User: The target is a PaaI family thioesterase from Actinomycetes: MFPAPLRERGLVVSAWTPDPALAGPDGTVGRENVWAAMDCPGGWVGFTLTGMRQGSVTAALTTTVLAPVEAGAPHISYAWPLAVEGRKHTVGVALATSSGELCAVAEALWIEPREPSPHPLP
The starting binder is a nanobody: QVQLVESGGGLVQAGGSLRLSCAASGFTSRILVMHWYRQAPGKEREWVAAILVPTDSTHYADSVKGRFTISRDNAKNTVYLQMNSLKPEDTAVYYCNVLGISGGEDGNNYWGQGTQVTVSA

Structure prediction before any mutation:
């Protein structure tokens, strides 16, 4: 299931059940793995909703953890555009349990490459 | 049922100020972000400002930076747009937009009816 209905709603939605092997001693996913899971949805917002060009990169990702992320439990990520200014696409990402309890939120800055040189075209 | 009610629009001279409000009610879902958009006659709708509710992080379009301030009242699910140093180019219908989630794939953007802002020279 991919984003045709998401464009109408202004949202990219992805299911994620963290691998149980990502569990720390308390059964929760470490922050590095939470951060990694929250990076990709922001790119999909740019590519599918805000017209961000291929070759864009994450320039900043700021994540706030609000509750533990339980390894092996189903989660949903939600991503949406926050701002578009020239080559800069700012996106929001939220991670929640399947029942809607927020576990983390993030803001990401994605930057498009500058215009390609006039020489290299496909 | 979800309702967004904008208020505070009106007629003002250039250089003046207005404060818009958008009261959100009927949400059973979590609110993630509240936006202001605007649309002038004959133009496409354009984004103006956003506030990310869980963190209160704010973002602005370049055309309004330094003149407009988005804020919210956490207790009332109300977002504000303080508009200072208004220019005729700011004349538009201003729309509140709220993105909410409730779990699963149930996320949606909700739109208000809009409030007219007119800035005379």
Where does it sit?

Advisor: Mainly on the target's strands, around Y78, W80, L82 and E107, and on loops bearing R9, L11 and L102. Numbering is sequential along each chain, with no antibody scheme. All structures and outcomes here are model predictions, untested by experiment.

User: The first trial is L99T+S102L in CDR3. L99 packs against target L11 and W80, while S102 grazes target S99 and G100. How does it stack up against the start?

Advisor: Far behind in predicted binding, with no reliable pose. Threonine may be too small and polar for that hydrophobic patch, but either change could be responsible.

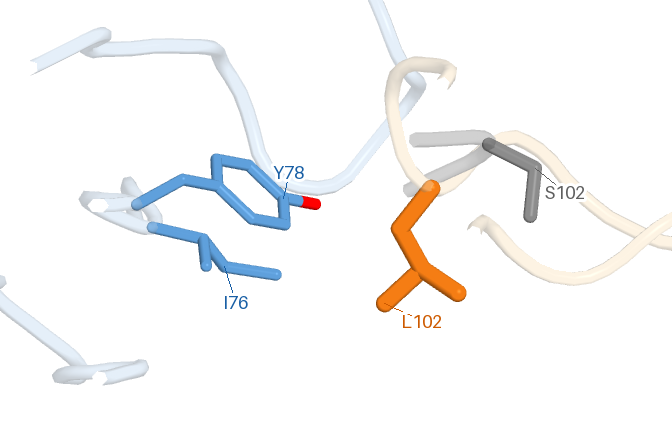
S102L near target I76 and Y78, with the old side chain gray, the new orange and target residues blue. Dashes in these pictures mark polar contacts in a single prediction; the description keeps to bonds found in a majority of the models.

User: Take R30Q+S57R. In CDR1, R30 hydrogen-bonds to the target's G100 backbone and contacts E101 and L102. In CDR2, S57 hydrogen-bonds to target E107. Does this undermine binding?

Advisor: No, predicted binding improves, making this the incumbent, the design to beat. Q30 keeps only L102, while R57 forms a salt bridge with target E107 and a hydrogen bond to T64. The charge pairing plausibly helps, though the changes come together.

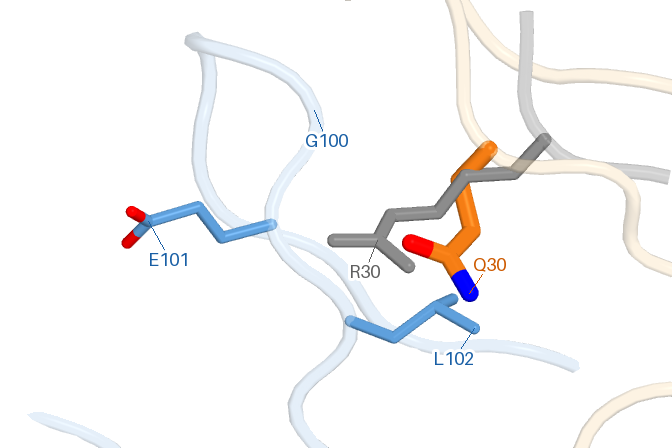
R30Q beside target G100, E101 and L102.

User: Is R57M, replacing that partner of target E107 and T64, bad news?

Advisor: Yes, modelled binding suffers. Methionine hardly reaches E107, and binder L52 loses its contact there too. Length without charge seems insufficient.

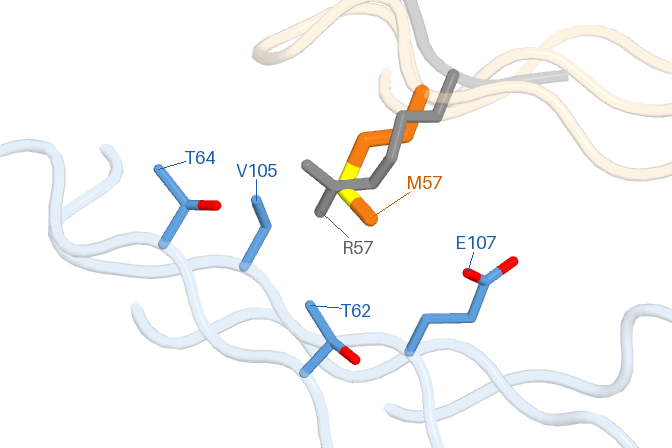
R57M with target T64 and E107.

User: Q30 rests on target L102. Is Q30Y likely to strengthen binding?

Advisor: No, it is predicted to weaken it. Tyrosine touches target G100, E101 and L102, so the contacts don't explain the loss.

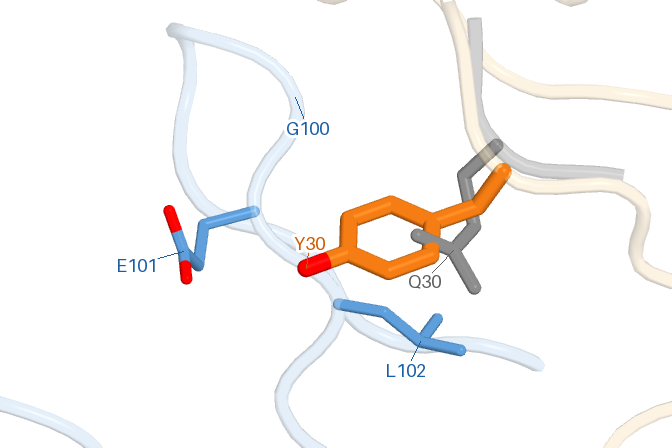
Q30Y against target G100, E101 and L102.

User: In CDR3, E105 skims target R9, V13, I76 and Y78, and D106 forms a salt bridge with R9. What affinity change is expected for E105D+D106E?

Advisor: None to speak of, so the incumbent stays. D105 brushes target V13 and I76, and E106 brushes Y78. The salt bridge disappears, suggesting it is dispensable.

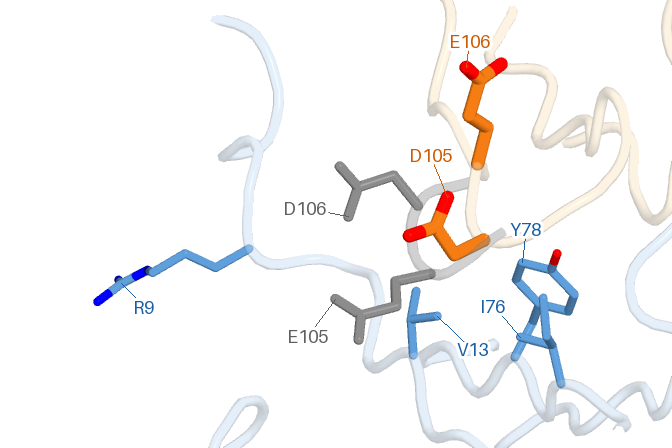
E105D+D106E near target R9, V13, I76 and Y78.

User: T55 in CDR2 leans on target T64. How does T55V compare with the incumbent?

Advisor: Roughly level in the predictions. Valine, similar in shape, keeps that contact. Binder R57 loses its hydrogen bond to T64, apparently at little cost.

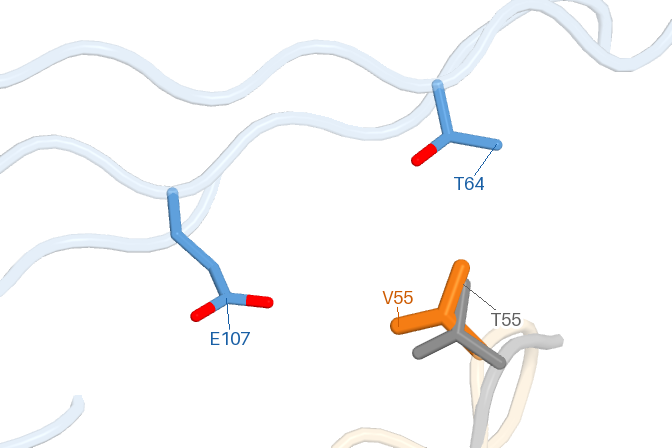
T55V with target T64 and E107.

User: G103 in CDR3 lightly touches target Y78 and S98 through G100. Does G103A undermine anything?

Advisor: No, predicted binding keeps pace. Alanine meets target S99, and a backbone hydrogen bond to target Y78 passes from binder G104 to E105. The loop seems able to adjust.

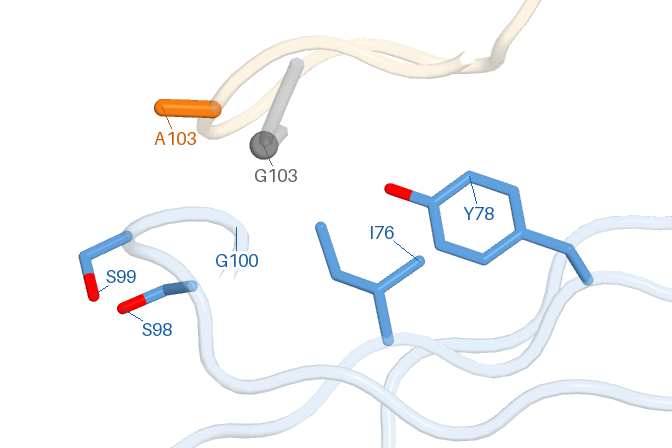
G103A near target Y78, S98, S99 and G100.

User: L99 sits against target L11 and W80, and I101 against Y78. Is L99Y+I101G bad news?

Advisor: Yes, predicted binding suffers badly, and no dependable pose emerges. Tyrosine may crowd the patch while glycine strips away packing, but their effects can't be separated.

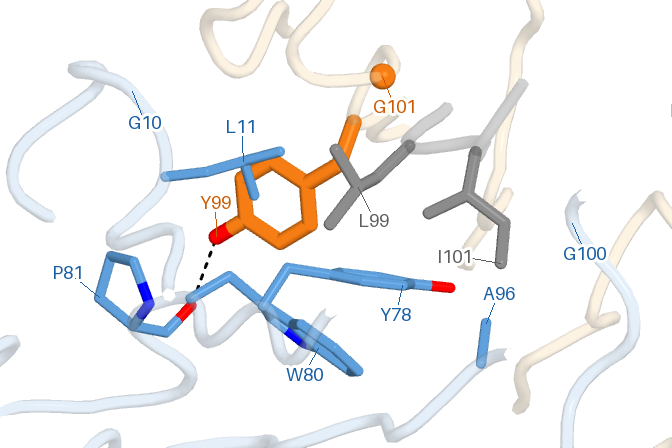
L99Y+I101G among target L11, Y78 and W80.

User: V33 in CDR1 contacts target W80. Is V33S likely to strengthen binding?

Advisor: Yes, the model favors it, and it becomes the incumbent. Serine keeps the contact and adds a hydrogen bond to W80, whose ring NH can pair with a small hydroxyl. Binder A50 also settles against target L82. These gains presumably outweigh losing R57's bond to target T64 and H59's packing on target E107.

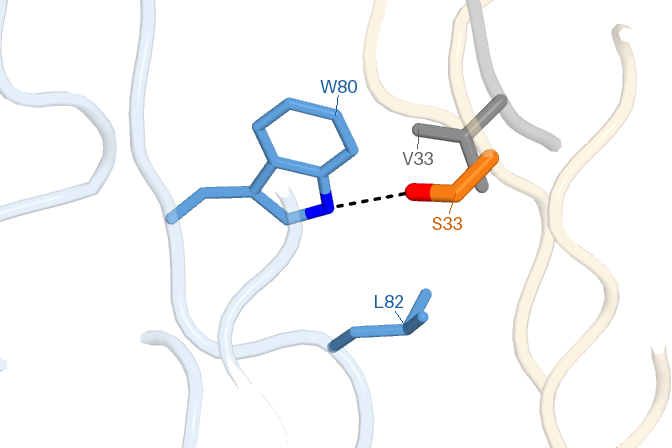
V33S beside target W80 and L82.

User: G107 in CDR3 just brushes target L11. What affinity change is expected for G107L?

Advisor: A decrease, although leucine packs against target L11 and Y78. The contacts don't account for it; perhaps the loop needs glycine's flexibility.

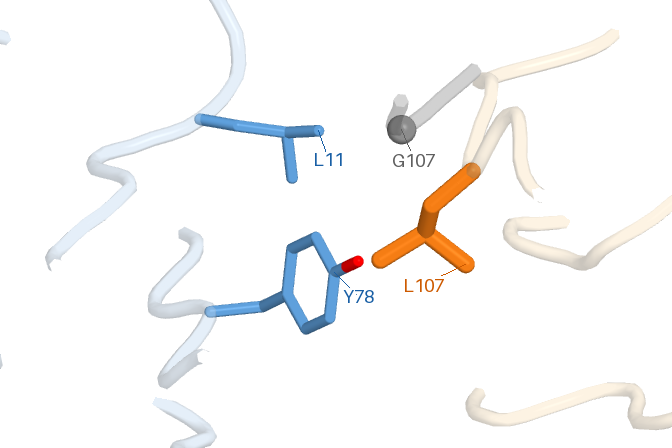
G107L with target L11 and Y78.

User: How does G103F stack up, given glycine's faint contacts with target Y78 and S98 through G100?

Advisor: About even with the incumbent in predicted binding. The ring lies against target I76, S99 and G100, and binder I101 gains target L102. This edge seems to accept bulk without rewarding it.

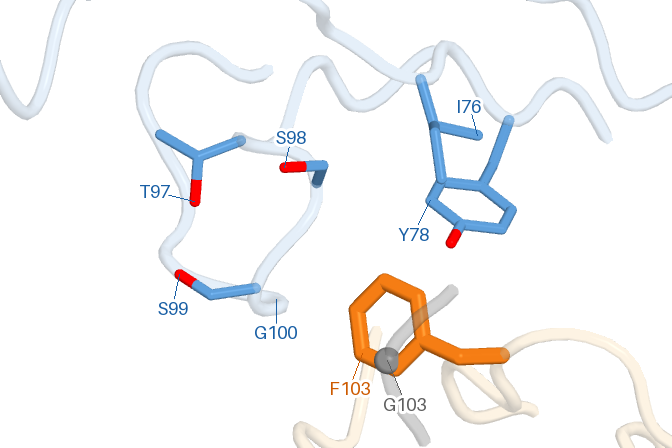
G103F near target I76, S99 and G100.

User: Does L99F undermine what leucine does against target L11 and W80?

Advisor: Yes, severely: predicted binding falls, with no trustworthy pose. This change stands alone, and phenylalanine is hydrophobic too, so shape probably matters. That also fits the pairs containing threonine and tyrosine here.

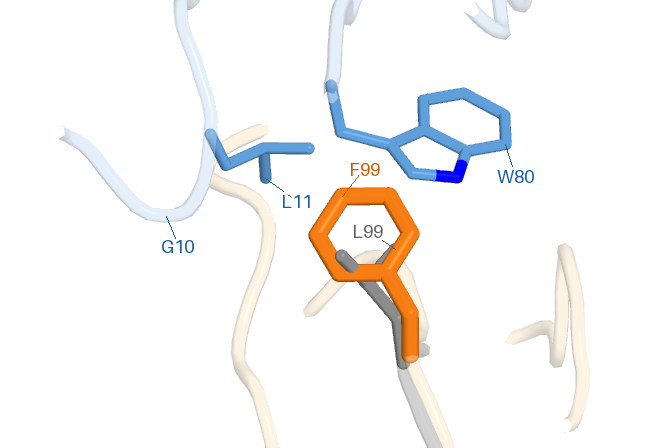
L99F laid onto the earlier design's pose, with target G10, L11 and W80.

User: In CDR1, S33 hydrogen-bonds to target W80, and H35 to the target's L82 backbone, each also packing there. Is S33F+H35K bad news?

Advisor: Yes, modelled binding drops sharply and the pose is uncertain. Phenylalanine cannot keep serine's bond, and lysine may bury a charge; either could be to blame.

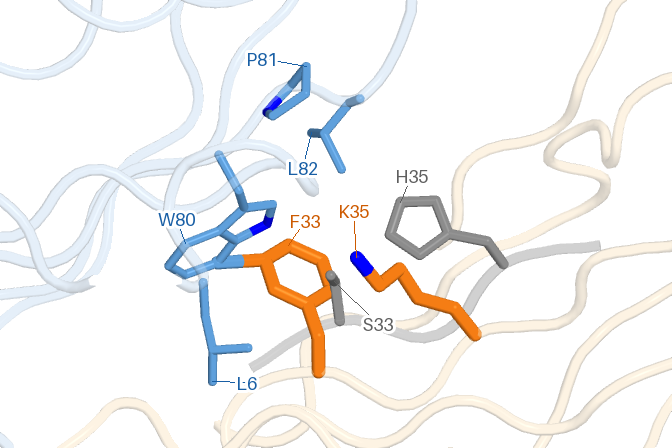
S33F+H35K around target W80, P81 and L82.

User: N109 in CDR3 only grazes target G10. Is N109I likely to strengthen binding?

Advisor: No, it is predicted to be neutral. Isoleucine rests on target R9 and G10, but covering that polar stretch apparently adds little.

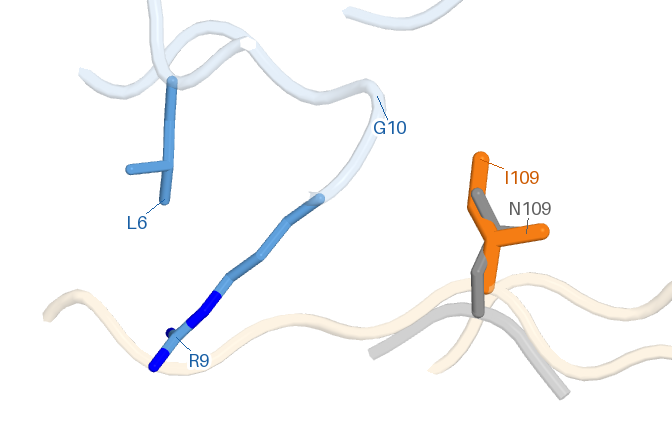
N109I beside target R9 and G10.

User: I101 packs against target Y78, and G103 skims Y78 and the target's S98 through G100. What affinity change is expected for I101V+G103D?

Advisor: A large decrease, with no reliable pose. Position 103 tolerates alanine and phenylalanine, which casts suspicion on shortening I101, but aspartate's charge could equally be the problem.

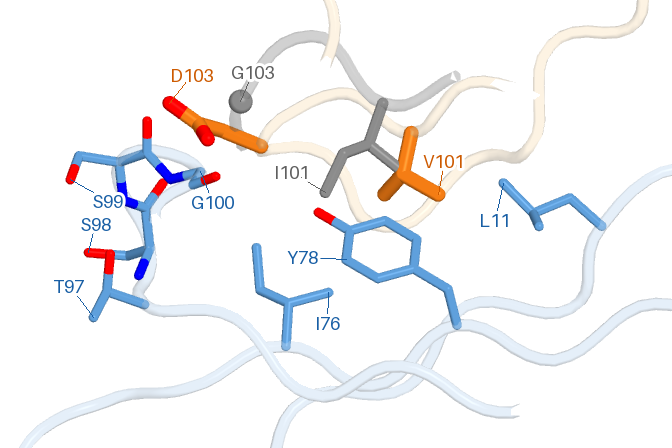
I101V+G103D laid onto the earlier design's pose, near target Y78, S99 and G100.

User: T55 contacts target T64, and R57 pairs with target E107. How does T55H+R57Y compare with the incumbent?

Advisor: Behind it in predicted binding, and in a different pose. H55 meets target L102, and Y57 meets V105. Losing the salt bridge is a plausible cause, as with methionine, though histidine may contribute.

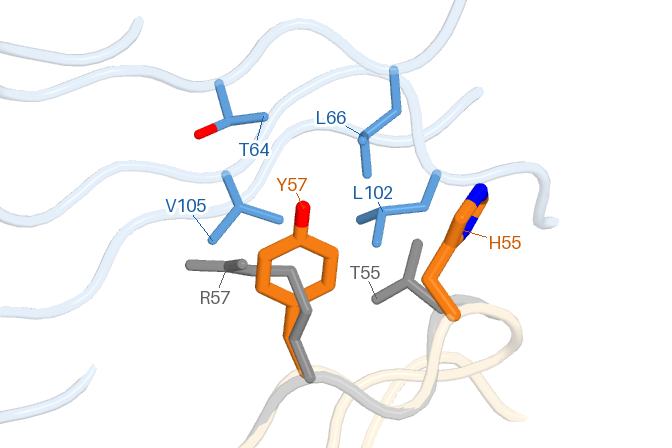
T55H+R57Y near target T64, L102 and V105, with the old binder laid onto the new pose.

User: In CDR3, the binder's G100 has no steady target contact, and N108 brushes target L11. Does G100S+N108D undermine the incumbent?

Advisor: No, it builds on it in the predictions and replaces it. D108 packs against target G10 and L11 and hydrogen-bonds to the L11 backbone, while S100 only grazes L11. Aspartate may anchor the loop and serine may stiffen it, but neither is tried alone.

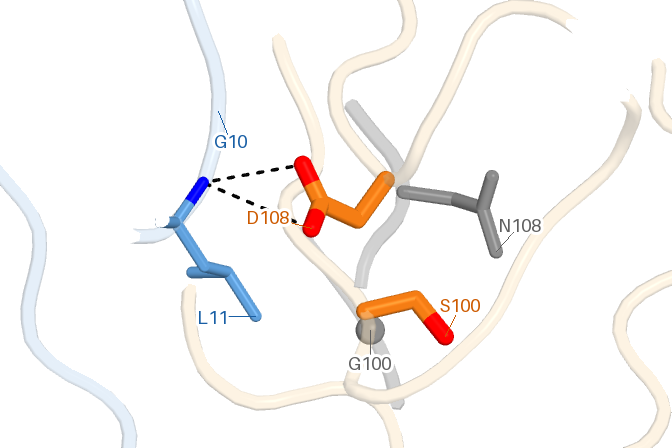
G100S+N108D beside target G10 and L11.

User: Which design comes out best overall?

Advisor: The one carrying R30Q+V33S+S57R+G100S+N108D, predicted to bind far better than the start, with a confidently modelled interface: QVQLVESGGGLVQAGGSLRLSCAASGFTSQILSMHWYRQAPGKEREWVAAILVPTDRTHYADSVKGRFTISRDNAKNTVYLQMNSLKPEDTAVYYCNVLSISGGEDGDNYWGQGTQVTVSA

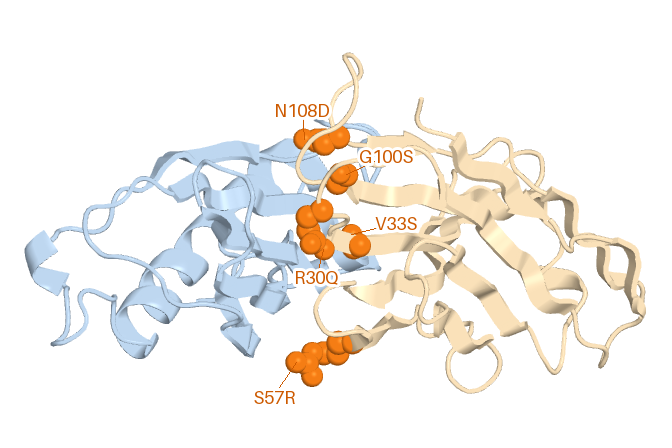
The whole final complex, target pale blue and binder pale orange, with side chains that differ from the start as orange spheres.

User: What does this target want from a binder?

Advisor: The predictions favor a close fit around target W80: leucine at binder 99 and a small hydrogen-bonding serine at 33. Beside them, keep binder L32 on W80, H35 on target L82 and I101 on target Y78, though none of these is varied alone.

On one flank, they favor a positive charge at binder 57 facing target E107. On the other, they favor aspartate at 108 reaching the target's L11 backbone, together with serine at 100.

Binder 55 accepts valine, 103 alanine or phenylalanine, and 109 isoleucine, without predicted gain. Avoid aromatics at 99, uncharged replacements for R57, tyrosine at 30 and leucine at 107. Extra hydrophobic contact alone does not reliably improve predicted binding here.